# Fitting a nanobody to an HxlR-type protein

The surface we are looking at is mostly helix: a hydrophobic patch, two glycines that leave the backbone open to approach, and a scattering of charged side chains. It belongs to our target, a bacterial HTH hxlR-type domain-containing protein, and a nanobody is modelled across it.

Here is the target: MSPSHIDLSRLPKPSESDCRTTREILDLVGDKWTLYVVGTLSGGSRRFNELKREIEGISQRMLTLTLRGLERDGLVTRTVFPSIPPRVDYALTELGRTLLEPVTALIAWADDNKPAIAQARRRFDEEPDPALVPFQGVIHQRR

And here is the starting nanobody: QVQLQESGGGLVQPGGSLRLSCAASGTKVRTSIFGWYRQAPGKERELVASILTSGKLNYAESVEGRFTISRDNVKNTLYLQMNSLKPEDTAMYYCRDNIRESWGQGTQVTVSS

Structure prediction before any mutation:
Amino acid sequence: MSPSHIDLSRLPKPSESDCRTTREILDLVGDKWTLYVVGTLSGGSRRFNELKREIEGISQRMLTLTLRGLERDGLVTRTVFPSIPPRVDYALTELGRTLLEPVTALIAWADDNKPAIAQARRRFDEEPDPALVPFQGVIHQRR
Amino acid sequence: QVQLQESGGGLVQPGGSLRLSCAASGTKVRTSIFGWYRQAPGKERELVASILTSGKLNYAESVEGRFTISRDNVKNTLYLQMNSLKPEDTAMYYCRDNIRESWGQGTQVTVSS
Repeated sequence: MSPSHIDLSRLPKPSESDCRTTREILDLVGDKWTLYVVGTLSGGSRRFNELKREIEGISQRMLTLTLRGLERDGLVTRTVFPSIPPRVDYALTELGRTLLEPVTALIAWADDNKPAIAQARRRFDEEPDPALVPFQGVIHQRR
Repeated sequence: QVQLQESGGGLVQPGGSLRLSCAASGTKVRTSIFGWYRQAPGKERELVASILTSGKLNYAESVEGRFTISRDNVKNTLYLQMNSLKPEDTAMYYCRDNIRESWGQGTQVTVSS
């Protein structure tokens, strides 16, 4: 038994801060504007107005907030080129690119299972809610 | 190993149409992010259209309404339907897997009378 043998007493224990950070990253992945920005930037660097045009429906405020959050998390870099007026490019960092595979795998799973999920939702919605159905049977049974 | 093979380029008159194909192996068009790029002589390579894993489509402003990107997940092939072609569309067109950062060899499109 070699590298795969792990001393359980040495495994990191989640701290409150670690749990919060993980939740914030998962919330980021659940945000469609974040996913659209990251997916669009996978194709190369973009200026703000190019992103705004390419991501249908995003407002200027939402794009600004999304890019700021991605930059804060180290997933996007903002580069200012010297010119008049300055050119500003946004690109995925090396860390940001590592997000592409897990996110696309999750999207693919969702797409593959849409019919099954839709069917499960219809079955649930068509069945009576046990909490709303009055008790039936022997107790109320009378001659 | 990712391999991308473009085809369908050629010479066409202004206003004409072409359909480009990109056959992929070593990757799946369904589960990655793919794009078509073009490079005209003396210019930088530019994105023409992309398709996200979700199926969301993005287009360069210069081609919107004229070009359509699509994919066939069974044939594992990416397409670019190019309508109403203009001389400024003349370029080498490349297919790219944007996650793996892999390029095809390109196919030439020339729009000239």

Every structure and binding effect I describe is computed, and none is measured. Numbering runs sequentially along each chain, without an antibody scheme. Each trial mutates the nanobody, building on the best design so far and being compared with it.

## Trial 1: isoleucine 33 to arginine, glutamate 101 to histidine

We begin in the binding loops. In CDR1, Ile33 rests against target Gly39 and Thr104; in CDR3, binder Glu101 forms a salt bridge with target Arg97. The variant is predicted to bind far more weakly. It has no reliable pose, but a misplaced charge or the missing bridge could explain that.

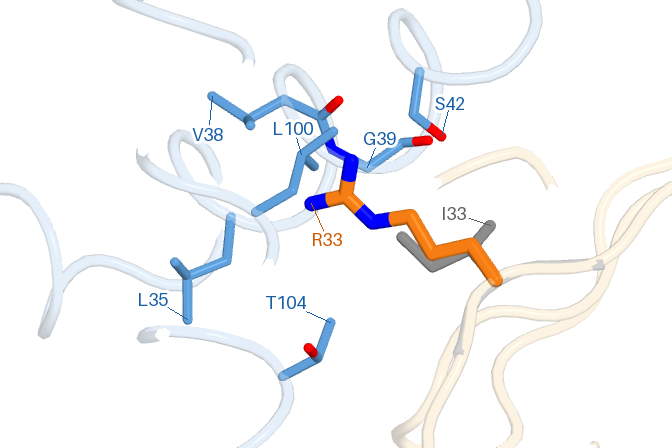
Isoleucine 33 to arginine, overlaid on the earlier pose, with the old side chain gray, the new one orange, and target residues including Gly39 and Thr104 blue. Throughout, dashed lines are the polar contacts of just the one model drawn; the description keeps to bonds found in a majority of the models.

## Trial 2: arginine 30 to lysine, glutamate 101 to threonine

Both original residues make salt bridges: Arg30 in CDR1 to target Asp112, and binder Glu101 to target Arg97. This pair ranks far worse, and its placement is uncertain. Lysine keeps the charge with less reach, while threonine drops it, so either bridge may suffer.

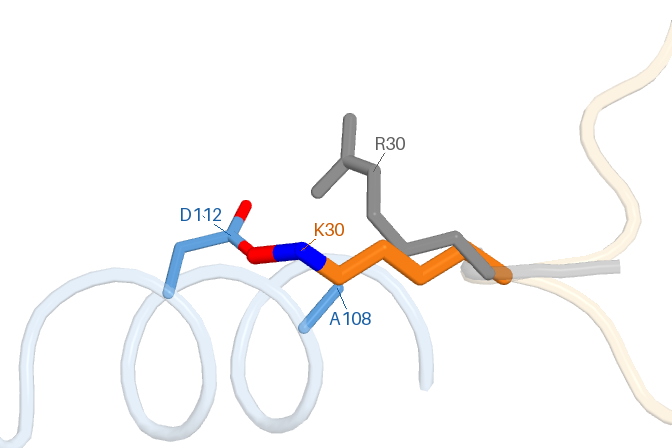
Arginine 30 to lysine, beside target Ala108 and Asp112.

## Trial 3: asparagine 98 to arginine, arginine 100 to serine

In CDR3, Asn98 lies against target Ser42 and Gly43, its backbone hydrogen-bonded to target Arg97. Binder Arg100 pairs with target Glu101. The modelled interaction gets much weaker. With no dependable structure, I can only suggest repulsion near target Arg97, or the lost ion pair.

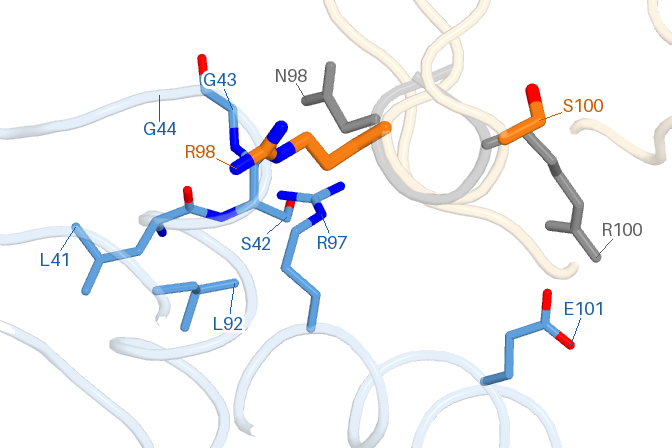
Asparagine 98 to arginine and arginine 100 to serine, overlaid on the earlier pose near target Ser42, Arg97 and Glu101.

## Trial 4: arginine 30 to glutamate, threonine 53 to valine

Arg30 bridges to target Asp112, while Thr53 in CDR2 touches target Thr104 and Ile107. We get a far poorer predicted binder, with unresolved contacts. Glutamate facing aspartate would plausibly repel, though valine may contribute too.

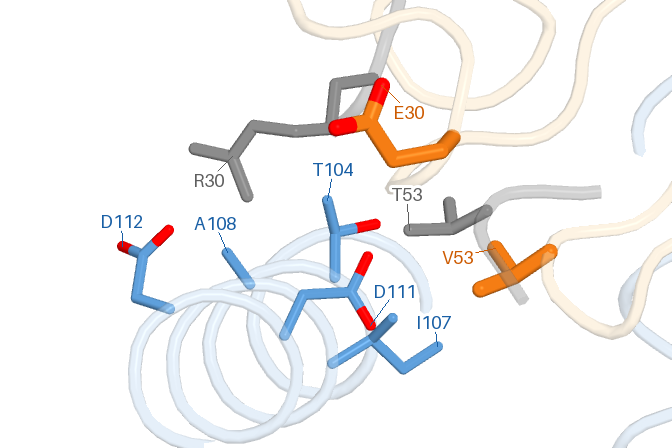
Threonine 53 to valine and arginine 30 to glutamate, with target Thr104, Ile107 and Asp112.

## Trial 5: isoleucine 33 to glutamine, isoleucine 99 to leucine

Ile33 meets target Gly39 and Thr104, and Ile99 in CDR3 nestles against target Leu100, Glu101 and Thr104. These mutations are expected to reduce affinity sharply. No clear pose emerges; perhaps the patch dislikes glutamine's polarity or leucine's different branching.

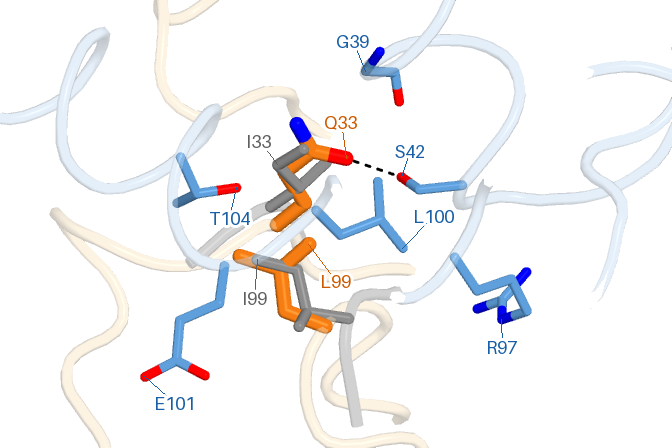
Isoleucine 99 to leucine and isoleucine 33 to glutamine, near target Gly39, Leu100 and Thr104.

## Trial 6: arginine 96 to serine, glutamate 101 to glutamine

Arg96 in CDR3 hydrogen-bonds to the backbone of target Ser42, but sits near the like-charged target Arg97, the partner of binder Glu101. Neutralizing both binder residues ranks far worse, leaving the geometry unsettled. Losing those bonds may outweigh any relief from repulsion.

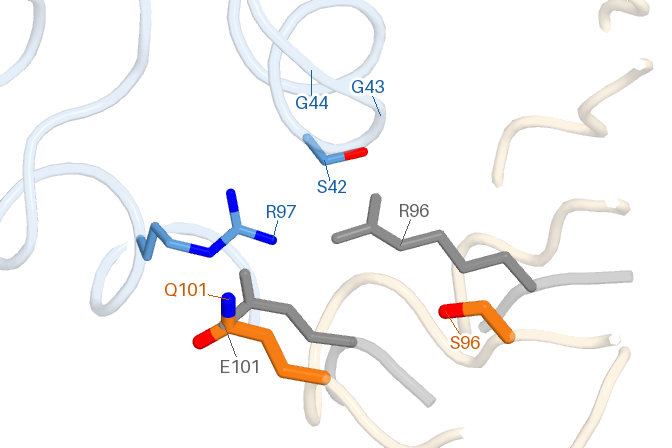
Arginine 96 to serine and glutamate 101 to glutamine, by target Ser42 and Arg97.

## Trial 7: arginine 30 to glycine, threonine 31 to aspartate

Back in CDR1, Arg30 pairs with target Asp112 and Thr31 leans on target Ala108. Predicted binding is much weaker, with no trustworthy pose. I suspect that a more negative, more flexible loop suits this acidic stretch poorly.

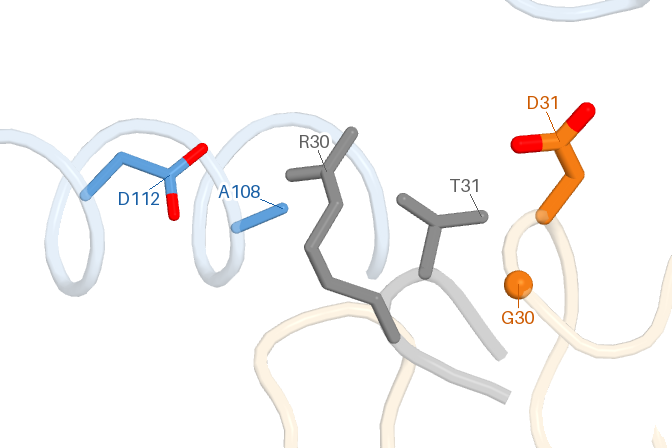
Arginine 30 to glycine and threonine 31 to aspartate, opposite target Ala108 and Asp112.

## Trial 8: arginine 30 to threonine, arginine 100 to histidine

These arginines bridge to target Asp112 and Glu101, respectively. Replacing them gives a far poorer predicted binder. Its contacts are unclear, but neither threonine nor a mostly neutral histidine is likely to sustain a salt bridge.

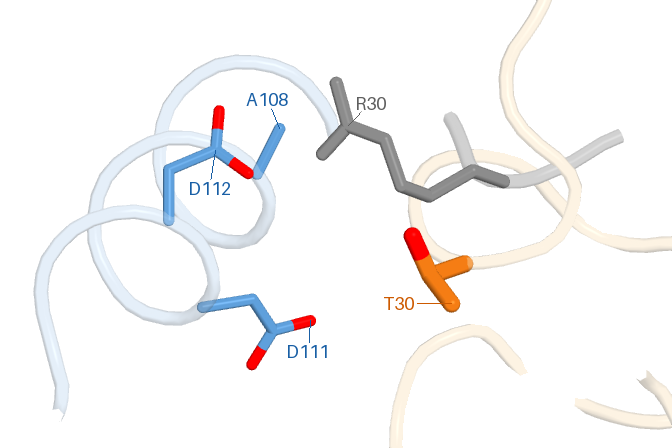
Arginine 30 to threonine, with target Ala108, Asp111 and Asp112.

## Trial 9: leucine 52 to glutamine, threonine 53 to isoleucine

In CDR2, Leu52 covers target Tyr36 and Gly39, and Thr53 meets target Thr104 and Ile107. The variant ranks worse and cannot be placed with confidence. Glutamine may sacrifice hydrophobic contact, or isoleucine may crowd the helix.

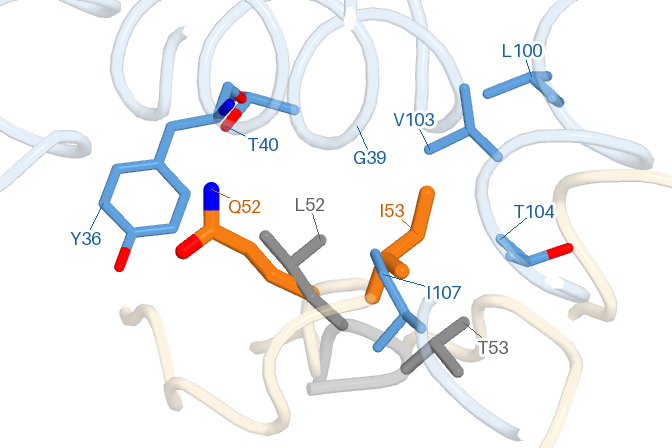
Threonine 53 to isoleucine and leucine 52 to glutamine, overlaid on the earlier pose near target Tyr36, Gly39 and Thr104.

## Trial 10: lysine 56 to arginine, asparagine 98 to leucine

Lys56 in CDR2 lies along target Tyr36, and Asn98 against target Ser42 and Gly43. The modelled interaction becomes far weaker. No firm pose tells us why, though leucine offers no polar group to the nearby serine.

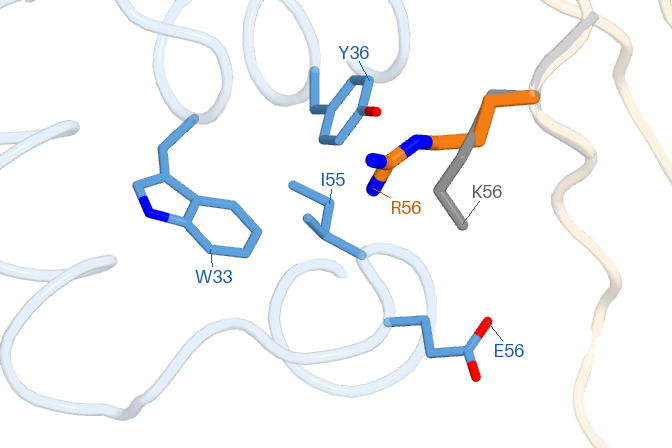
Lysine 56 to arginine, overlaid on the earlier pose beside target Trp33 and Tyr36.

## Trial 11: tyrosine 59 to phenylalanine, asparagine 98 to glutamine

We are still working from the starting design. Tyr59 in CDR2 bonds through its backbone to target Arg53, and Asn98 sits on target Ser42 and Gly43. This variant is predicted to bind more tightly, and both mutations carry forward.

Phe59 keeps the backbone bond. Gln98 retains asparagine's contacts and adds a hydrogen bond to target Ser42, while binder Ile33 loses its packing against target Gly39. Glutamine's extra reach may help, but the two mutations are not tested separately.

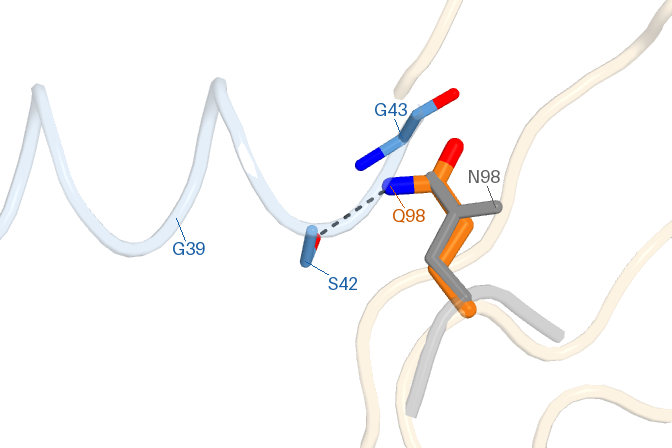
Asparagine 98 to glutamine, with target Gly39, Ser42 and Gly43.

## Trial 12: leucine 52 to phenylalanine, asparagine 58 to glutamine

In the best design so far, Leu52 contacts target Gly39, and Asn58 in CDR2 only grazes target Thr40 and Glu54. The modelled interaction gets stronger, so we keep both mutations.

Phe52 stays on target Gly39. Gln58 now fits against target Thr40 and Glu54, hydrogen-bonding to the former and to the latter's backbone, while binder Lys56 loses its bond to that backbone. The longer amide, the flat ring over glycine, or both could be responsible.

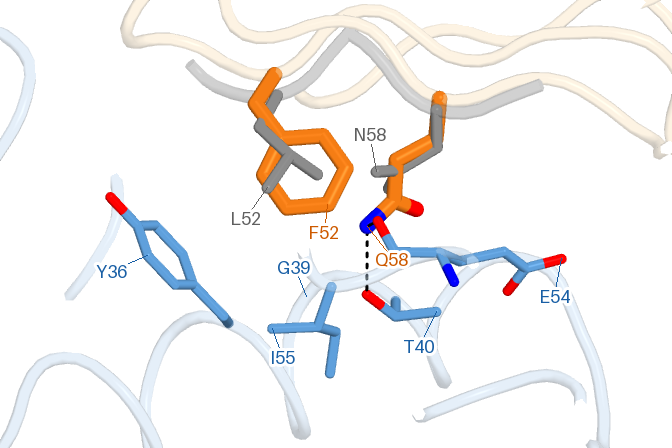
Asparagine 58 to glutamine and leucine 52 to phenylalanine, near target Gly39, Thr40 and Glu54.

## Trial 13: phenylalanine 52 to tyrosine, threonine 53 to tyrosine

Phe52 lies over target Gly39, and Thr53 against target Thr104. The double tyrosine is expected to reduce affinity greatly. It finds no convincing pose, possibly because there is too little room here.

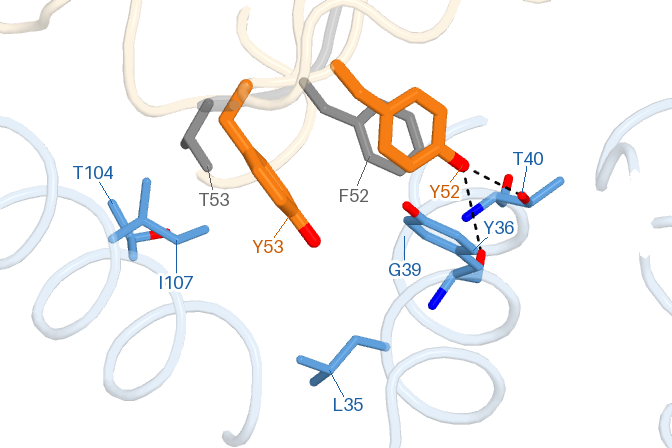
Phenylalanine 52 to tyrosine and threonine 53 to tyrosine, among target Gly39, Thr104 and Ile107.

## Trial 14: threonine 53 to alanine, leucine 57 to threonine

Thr53 touches target Thr104, whereas Leu57, also in CDR2, has no consistent target contact. The result is a better predicted binder and becomes the best design so far.

Ala53 merely brushes target Thr104, Ile107 and Asp111, Thr57 gains no lasting contact, and binder Ile33 stops packing against target Thr104. These contacts do not explain the gain.

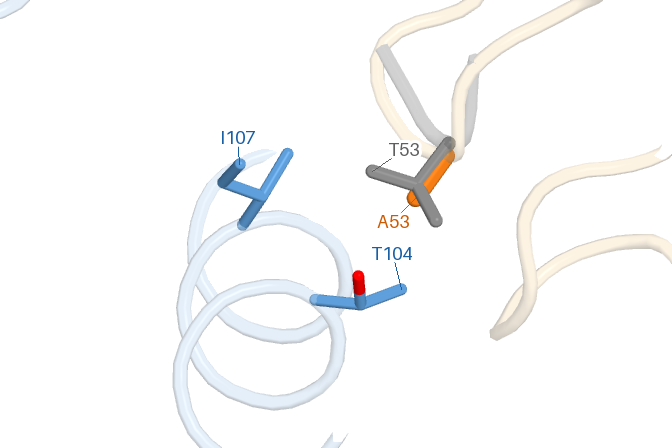
Threonine 53 to alanine, beside target Thr104 and Ile107.

## Trial 15: phenylalanine 59 to tyrosine, glutamine 98 to asparagine

This restores two starting residues. Phe59 has its backbone bond to target Arg53, and Gln98 its hydrogen bond to target Ser42. Predicted binding is about the same, so Phe59 and Gln98 stay.

Tyr59 preserves the backbone bond. Asn98 loses the bond to target Ser42 and the packing against target Gly43, but binder Arg96 gains a bond to that serine's backbone, which may compensate.

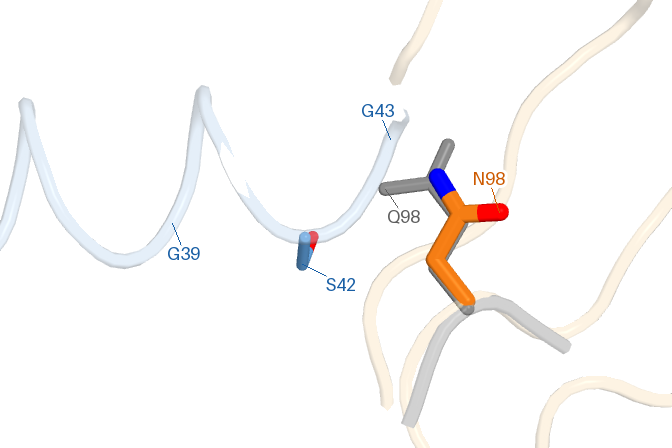
Glutamine 98 to asparagine, by target Gly39, Ser42 and Gly43.

## Trial 16: arginine 96 to leucine, isoleucine 99 to tyrosine

Arg96 sits near target Arg97, and Ile99 against target Leu100, Glu101 and Thr104. The variant ranks far worse, and its binding mode is uncertain. Tyrosine may be too bulky, or leucine ill-suited to polar surroundings.

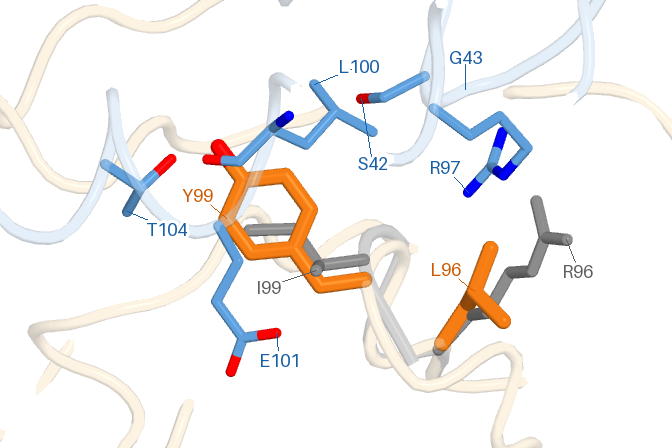
Isoleucine 99 to tyrosine and arginine 96 to leucine, overlaid on the earlier pose near target Arg97, Leu100 and Thr104.

## Trial 17: isoleucine 33 to methionine, phenylalanine 59 to tyrosine

Ile33 now only skims target Gly39, Ser42, Leu100 and Thr104, and the Phe59 backbone bonds to target Arg53. The pair is predicted to bind far more weakly, without a reliable pose. Since Tyr59 is tolerated in other designs, methionine is the likelier cause, although isoleucine's light contacts hardly explain such a drop.

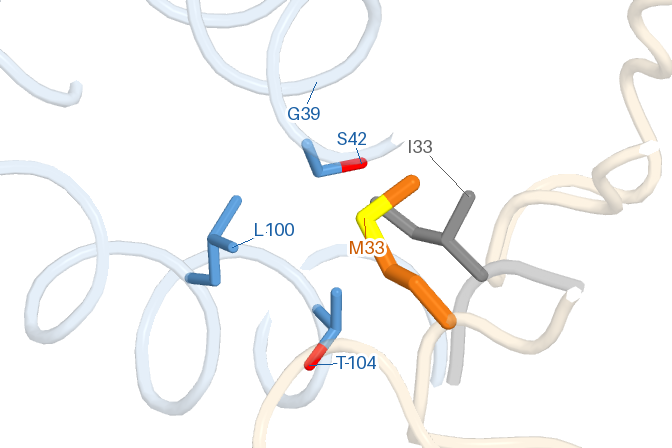
Isoleucine 33 to methionine, with target Gly39, Ser42, Leu100 and Thr104.

## What this target wants from a binder

The best design overall comes from trial 14 and carries Phe52, Ala53, Thr57, Gln58, Phe59 and Gln98. It ranks far better than the start, with moderate confidence in its predicted interface.

Here is its sequence: QVQLQESGGGLVQPGGSLRLSCAASGTKVRTSIFGWYRQAPGKERELVASIFASGKTQFAESVEGRFTISRDNVKNTLYLQMNSLKPEDTAMYYCRDQIRESWGQGTQVTVSS

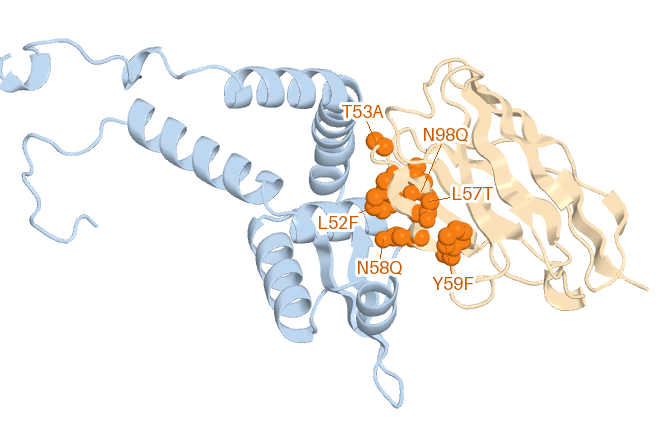
The final complex, with the target pale blue, the binder pale orange, and side chains that differ from the start as orange spheres.

So what do the predictions favor? Mutations come in pairs here, so lessons about single positions are inferences. The predictions favor keeping complementary charges: binder Arg30, Arg100 and Glu101 opposite target Asp112, Glu101 and Arg97, respectively. They favor isoleucine at binder positions 33 and 99, near target Leu100 and Thr104, and a hydrophobic residue such as Phe52 over target Gly39.

Glutamine suits binder position 58, reaching target Thr40 and Glu54, while either amide serves at 98 in the final design. At 53, small appears preferable. The framework also makes contacts, untested here: Tyr37 and Leu47 with target Gly43, and Glu61 and Glu64 with target Arg53.

What to avoid, by these predictions, is disturbing the binder's salt bridges, adding bulk at 53 or 99, or putting polar side chains at 33 or 52.